An arginine on one of the target's helices sits at the heart of this site, with further arginines around it and a proline-bearing loop nearby. The target is a RelE/ParE family toxin from a type II toxin-antitoxin system, and its partner is a 63-residue minibinder.

Target sequence: MIRSFANKQTKNVFLGIREKTVPDHLVTRARAKLDRINYAKELRDLNTPTGNRLERLVGVREERYSIRVSRGWRICFTWKDGDALNVDLNNHYK

Starting binder: NKEKEAEKLLKKLTKKQLKEFIKQMNEEYAYAVKKSKGKYEDPDSEEAFELIADVADEVLEEQ

Modelled complex:
């Protein structure tokens, strides 16, 4: 279950609030991926679909992961006790 | 393979048609995820969606 967001952009996308910083063709898909994170009970639930390309982020002390939304867009999150924390929809990996 | 077949078909669409296709696919996916509460009944269907959506995004970006 999602418990917190890294920024307002990600929270707005999750809530269905208009967010002009995310391309229109991606916002609906990003929200669907956020819903999958929110419904996940175990981290392994996010291995499906394989296009998520679930990966653990290197160089951080927390168990931080990412899933793919599209080329260049990922959702990063910390996984702790069945919850997703500091959820961050971003395009840092172009 | 299926990715190349999808690319060939999607490149036949106009930019306007491709944008509408992407919008409709994403809306259907979001609906299915919400209705199932993340328990997608047909994992092969979800995998096919992910493949087609990725190819469509790439075709659109290259136009």
């Amino acid at each position: 279950m999602i418990r917190s967001f890294a920024n307002k952009q990600t929270k707005n996308v999750f809530l269905g609030i208009r967010e002009k910083t995310v391309p229109d063709h991606l916002v609906t898909r990003a929200r669907a991926k956020l819903d999958r994170i929110n419904y996940a009970k175990e981290l392994r639930d996010l291995n499906t679909p394989t296009g998520n390309r679930l990966e653990r982020l290197v160089g951080v002390r927390e168990e931080r992961y990412s899933i793919r939304v599209s080329r260049g867009w990922r959702i990063c999150f910390t996984w702790k006790d069945g919850d997703a924390l500091n959820v961050d929809l971003n395009n840092h990996y172009k | 393979n299926k990715e190349k077949e999808a690319e060939k078909l999607l490149k036949k669409l106009t930019k306007k048609q491709l944008k509408e296709f992407i919008k409709q696919m994403n809306e259907e996916y979001a609906y299915a995820v919400k209705k199932s509460k993340g328990k997608y009944e047909d994992p092969d269907s979800e995998e096919a969606f992910e493949l087609i959506a990725d190819v469509a995004d790439e075709v659109l970006e290259e136009q």

All structures and effects described here come from modelling, and none has been checked by experiment. Each step mutates the binder and compares it with the reference, the best design up to that point.

## Step 1: D54->N

The binder's D54, in helix 3, forms salt bridges with the target's R29 and R68. The D54->N variant is predicted to bind more strongly than the starting design and becomes the reference.

N54 hydrogen-bonds to the same arginines, while the binder's Y29 gains packing against the target's R29, K33 and P49. A neutral amide apparently satisfies the arginines and may let helix 2 settle more closely.

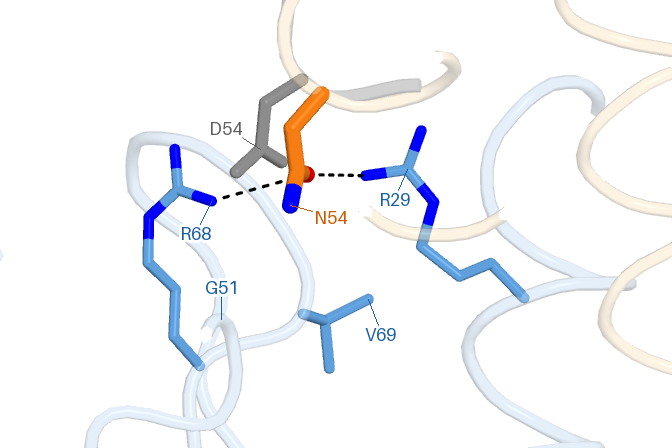
D54->N beside R29 and R68, with the old side chain gray, the new one orange and target residues blue. Only one of the repeated predictions is pictured each time, with dashes for its possible hydrogen bonds; only those that persist from model to model count as bonds in the text.

## Step 2: E46->K and E50->R

In helix 3, E46 pairs with the target's R36, and E50 pairs with its K33 while resting on P49 and G51. The binding outlook is likely very negative.

The variant has no reliable pose. Both mutations put positive charge opposite positive charge, so repulsion is plausible, though their shares cannot be separated.

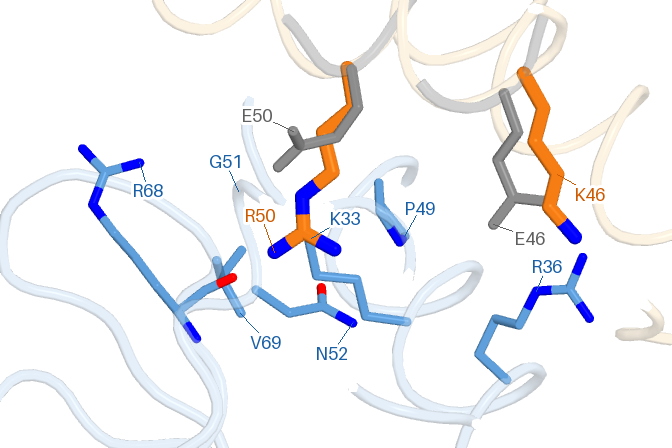
E46->K and E50->R laid onto the earlier pose, near the target's K33, R36 and P49.

## Step 3: E58->D

E58, in helix 3, makes salt bridges with the target's R68 and R71. After E58->D, the binder is expected to hold the target more loosely than the reference does.

D58 keeps R68 but loses R71, probably because aspartate carries its charge on a shorter arm.

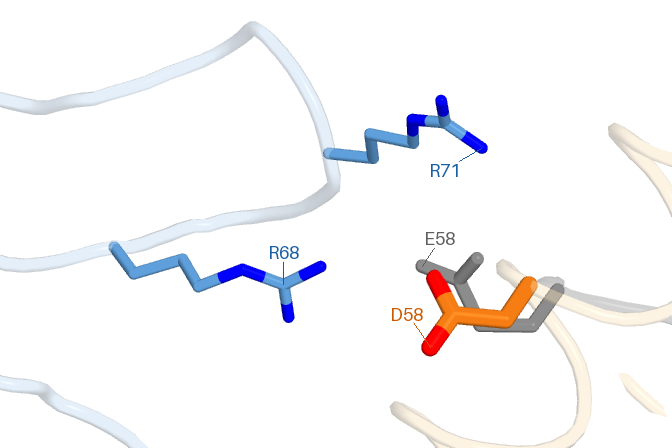
E58->D with the target's R68 and R71.

## Step 4: Y40->L and E46->D

The binder's loop residue Y40 lies against the target's R36 and T48 and hydrogen-bonds to the backbone of D45 and T48. E46 pairs with the target's R36. This variant's modelled binding is far weaker than the reference's.

No dependable pose emerges. A leucine side chain cannot hydrogen-bond and aspartate shortens the acid's reach, so either could contribute.

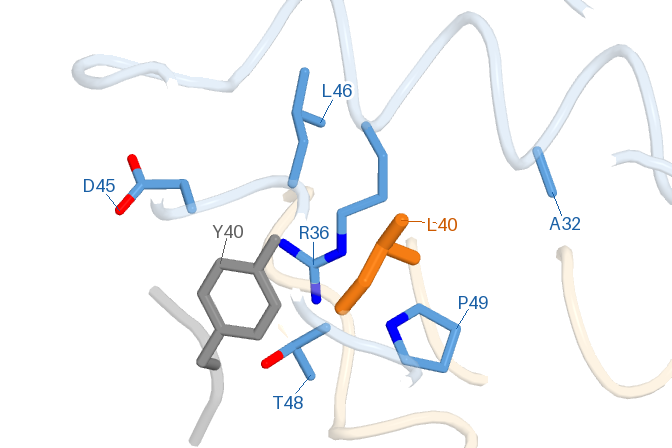
Y40->L laid onto the earlier pose, near the target's R36, D45 and T48.

## Step 5: Y29->L and A30->E

In helix 2, Y29 rests on the target's R29, A32, K33 and P49, while A30 grazes T28 and A32. The forecast for binding is strongly unfavorable.

The model cannot place the variant with confidence. Losing the broad ring may matter, as may crowding at position 30.

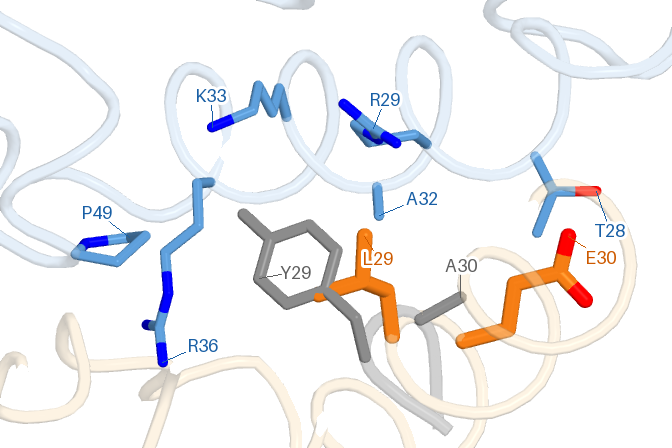
Y29->L and A30->E laid onto the earlier pose, near the target's T28, R29, A32 and K33.

## Step 6: N26->S

N26, in helix 2, lies against the target's T28 and R29 and hydrogen-bonds to R29 and the backbone of H25. With N26->S, the binder is predicted to hold on about as tightly as the reference, which stays in place.

S26 keeps the packing without the hydrogen bonds. The binder's K19 and I22 now meet the target's H25, perhaps compensating.

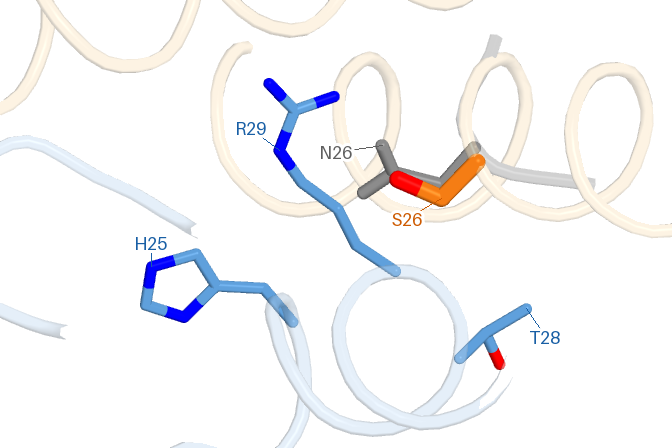
N26->S with the target's H25, T28 and R29.

## Step 7: E58->M

The binder's E58 bridges the target's R68 and R71. Computed binding of the E58->M variant is weaker than that of the reference.

M58 finds no lasting contact. Methionine offers length without charge, which suggests that these arginines favor an acidic partner.

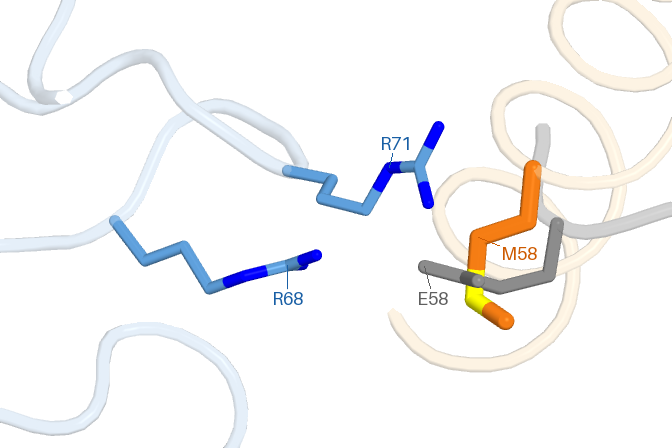
E58->M with the target's R68 and R71.

## Step 8: V33->L and G38->T

V33, in helix 2, sits against the target's A32, R36 and Y39, and the loop residue G38 brushes R36 and Y39. The predicted effect on binding is sharply negative.

There is no trustworthy pose. Leucine may overfill the space, or threonine may restrict a loop shape that glycine allows.

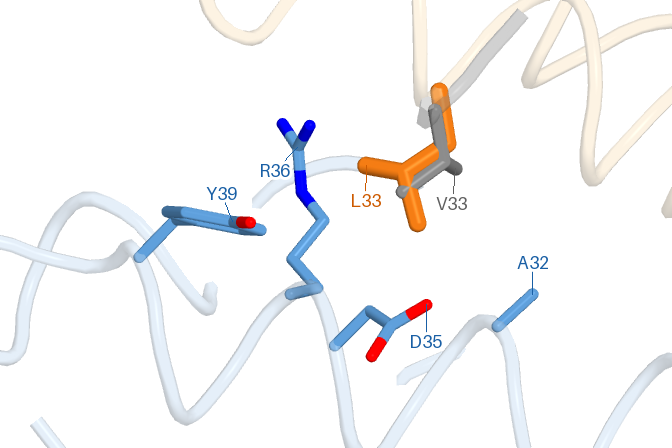
V33->L with the target's A32, R36 and Y39.

## Step 9: A30->I and E47->S

A30 lightly touches the target's T28 and A32. E47, in helix 3, lies over the target's P49 and T50, hydrogen-bonding to the side chain and backbone of T50. After these mutations, the modelled grip is far looser than the reference's.

The pose is uncertain. Serine may fall short of T50, and isoleucine adds bulk, but neither effect is isolated.

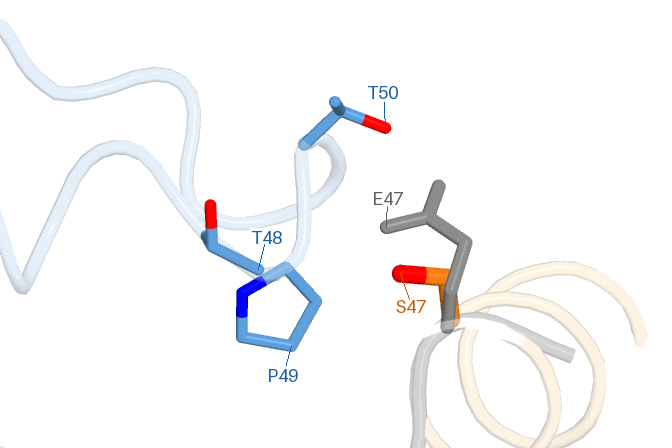
E47->S with the target's P49 and T50.

## Step 10: E50->L and E58->Y

E50 pairs with the target's K33 and rests on P49 and G51, while E58 pairs with R68 and R71. This variant is predicted to bind much more weakly than the reference.

L50 retains only P49, and Y58 has no stable partner. The lost salt bridges are a likely cause.

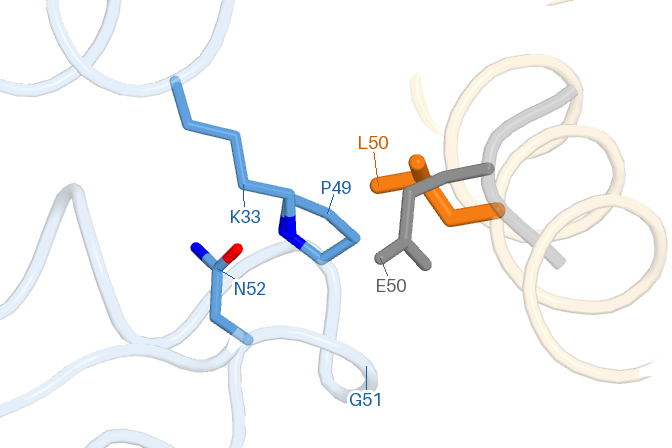
E50->L with the target's K33, P49 and G51.

## Step 11: N26->Y and A30->L

N26 contacts the target's H25, T28 and R29, and A30 skims T28 and A32. The binding outlook is likely much poorer.

Y26 keeps T28 and R29 but loses the backbone bond to H25, and L30 presses on the target's T28, R31 and A32. Meanwhile, the binder's Y29 loses R29, K33 and P49, so the added bulk may be levering helix 2 out of position.

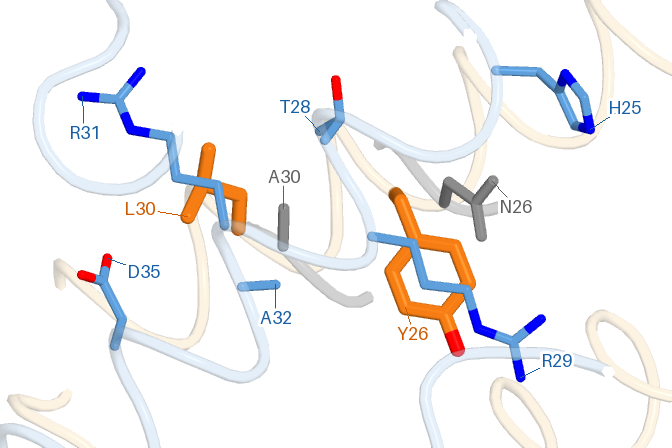
N26->Y and A30->L with the target's H25, T28, R29, R31 and A32.

## Step 12: K37->A and E61->D

The loop residue K37 just reaches the target's Y39, and E61, in helix 3, forms a salt bridge with its R71. After both mutations, the binder is expected to hold on less tightly than the reference.

A37 remains marginal, and D61 only grazes R71. Shortening the acid is a plausible cause, although it is not tested alone.

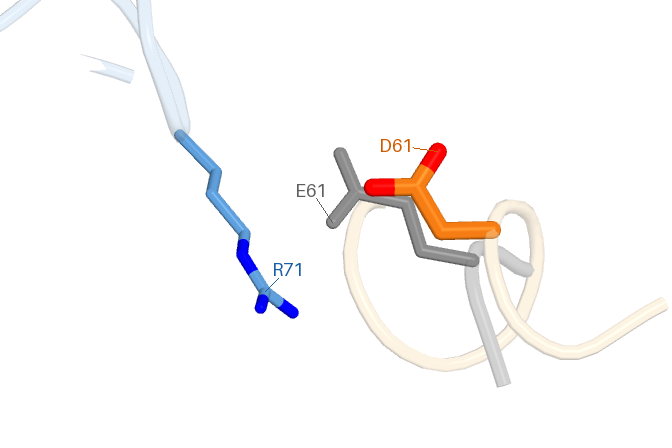
E61->D with the target's R71.

## Step 13: Y40->R and E58->D

Y40 rests on the target's R36 and T48 and bonds to the backbone of D45 and T48, while E58 pairs with R68 and R71. The variant's predicted binding is stronger than the reference's, and both mutations are carried forward.

R40 preserves the tyrosine's packing and backbone hydrogen bonds, despite bringing positive charge near the target's R36. D58 again pairs only with R68. Because E58->D alone fared worse on the same reference, the gain probably comes from Y40->R, whose guanidinium group is well suited to backbone carbonyls.

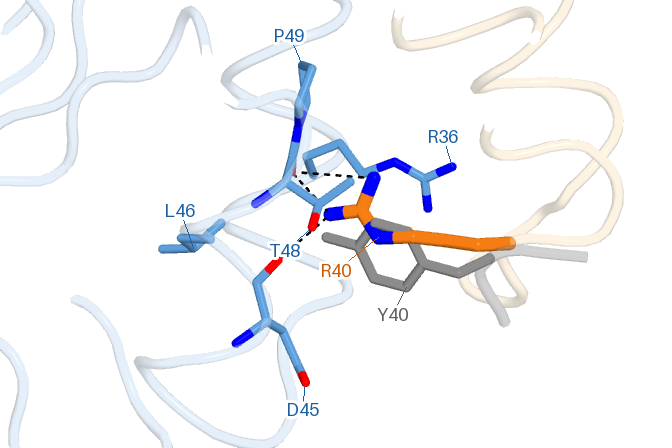
Y40->R with the target's R36, D45 and T48.

## Step 14: K37->S and E61->P

K37 has a glancing contact with the target's Y39, and E61 now rests against R71. The computed outlook for binding is very unfavorable.

No convincing pose is found. Proline lacks the backbone NH that a helix uses and may distort the end of helix 3, though the serine could also contribute.

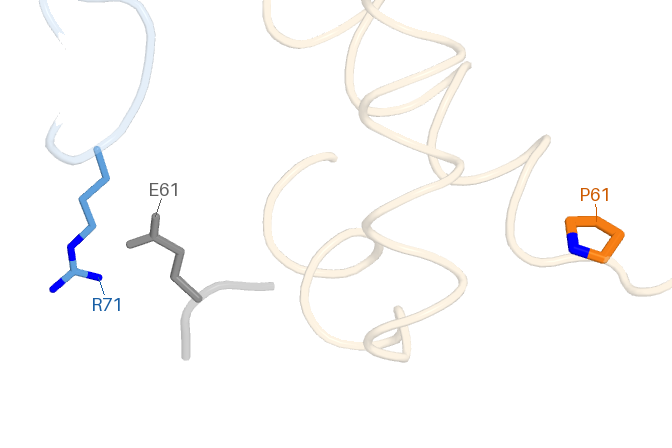
E61->P laid onto the earlier pose, beside the target's R71.

## Step 15: K23->R and S36->G

In helix 2, K23 has no regular target contact, and S36 hydrogen-bonds to the target's R36. With both mutations, the binder is predicted to hold on more tightly, and this variant becomes the reference.

Neither new residue touches the target consistently, although the binder's E46 gains packing on the target's P49. The contacts do not clearly explain the gain or assign it to either mutation.

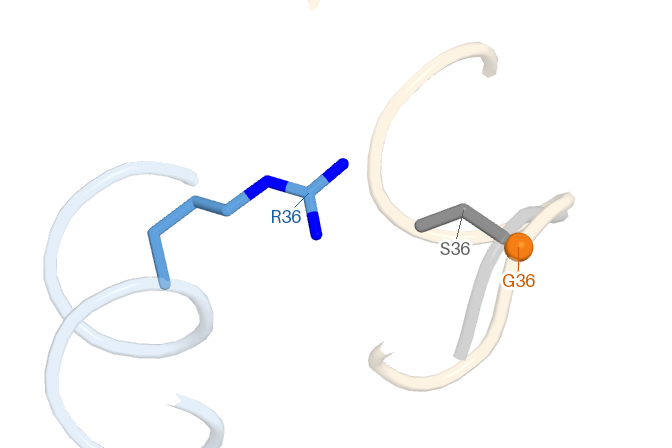
S36->G with the target's R36.

## Step 16: E47->Q

The binder's E47 covers the target's P49 and T50 and hydrogen-bonds to T50. Modelled binding of the E47->Q variant is far weaker than that of the reference.

Q47 keeps the hydrogen bonds but loses packing on T50, and the binder's V33 and R40 shift their contacts. These modest changes hardly explain so large a drop. The negative charge itself may matter on this basic surface.

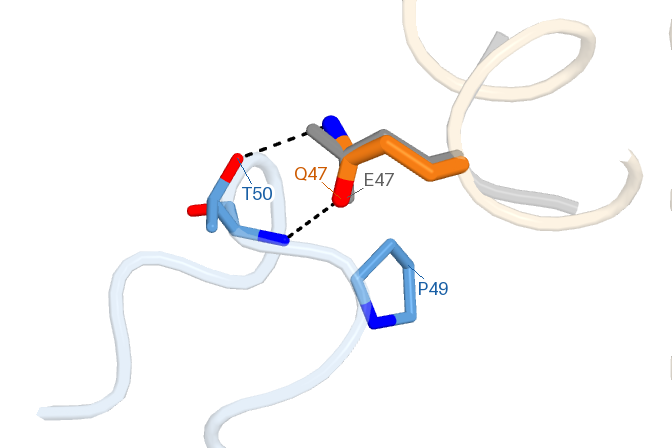
E47->Q with the target's P49 and T50.

## Step 17: Y29->E and E46->K

Y29 lies across the target's R29, A32 and K33, while E46 pairs with R36 and rests on P49. The binding outlook is likely strongly negative.

The variant cannot be docked reliably. It both removes the ring and sets a lysine opposite the target's R36, and either could be responsible.

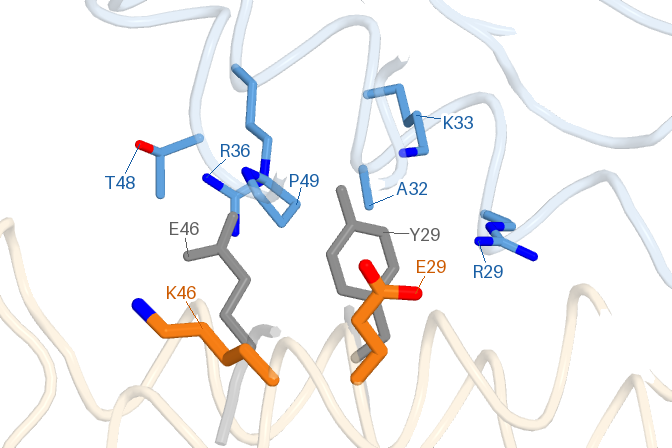
Y29->E and E46->K with the target's R29, K33, R36 and P49.

## Step 18: Y29->D

The binder's Y29 spans the target's R29, A32 and K33. After Y29->D, the expected hold is looser than the reference's.

D29 only brushes the target's A32 and R36. Even among basic residues, this position seems to need a broad packing surface more than a negative charge, consistent with the paired leucine and glutamate variants.

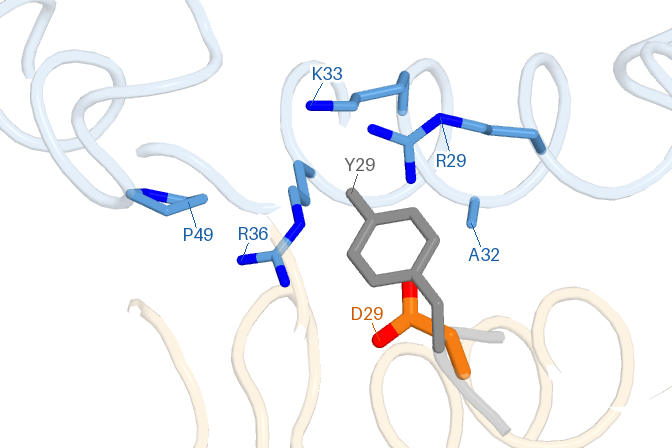
Y29->D with the target's R29, A32, K33 and R36.

## Step 19: V33->W

The binder's V33 nestles against the target's A32 and R36. The V33->W variant is predicted to bind far more weakly than the reference.

W33 meets the target's D35, R36 and Y39, but the binder's R40 loses its packing on R36 and its backbone bonds to D45 and T48. The large ring probably displaces the neighboring loop.

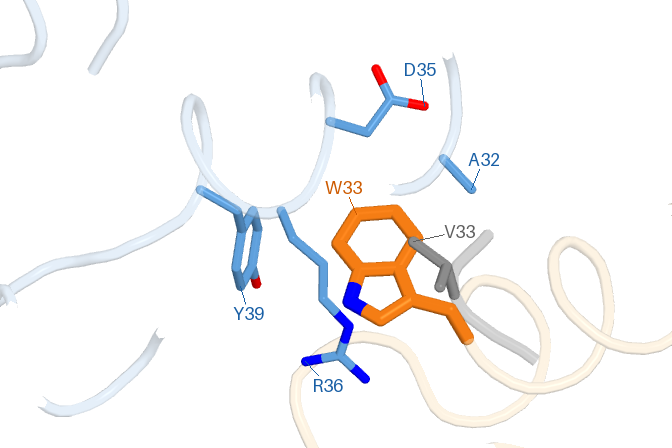
V33->W with the target's A32, D35, R36 and Y39.

## What the target favors

The best design comes from step 15 and carries K23->R, S36->G, Y40->R, D54->N and E58->D. Its interface is modelled with confidence, and its predicted binding is far stronger than the starting design's.

Final binder: NKEKEAEKLLKKLTKKQLKEFIRQMNEEYAYAVKKGKGKREDPDSEEAFELIANVADDVLEEQ

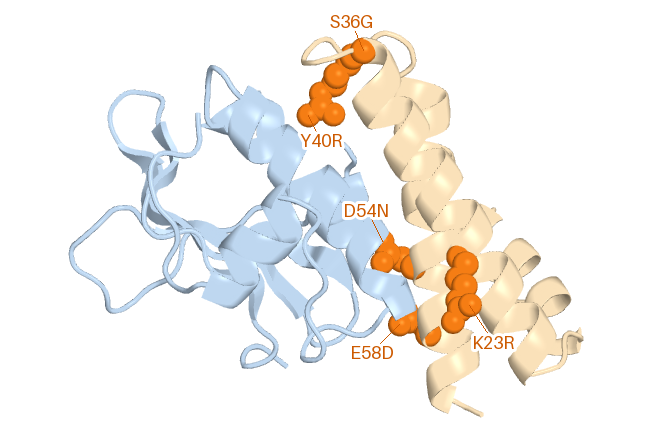
The final complex, with the target pale blue, the binder pale orange and side chains that differ from the start as orange spheres.

The predictions favor a largely acidic helix 3, with E46 facing the target's R36, E47 on its P49 and T50, E50 facing K33, and D57 facing R29. Position 54 does better with neutral asparagine between the target's R29 and R68. Position 58 favors an acid near R68, and glutamate outperforms aspartate when compared directly.

On helix 2, they favor an aromatic ring at 29 and compact side chains at 30 and 33, although the evidence for 30 comes only from paired mutations. Position 26 tolerates asparagine or serine. At loop position 40, a long hydrogen-bond donor, apparently best supplied by arginine, reaches the backbone of the target's D45 and T48.

The changes to avoid, by these predictions, are neutralizing E47, removing the ring at 29, adding bulk at 33 and, less certainly, placing positive charge at 46 or 50 or proline at 61.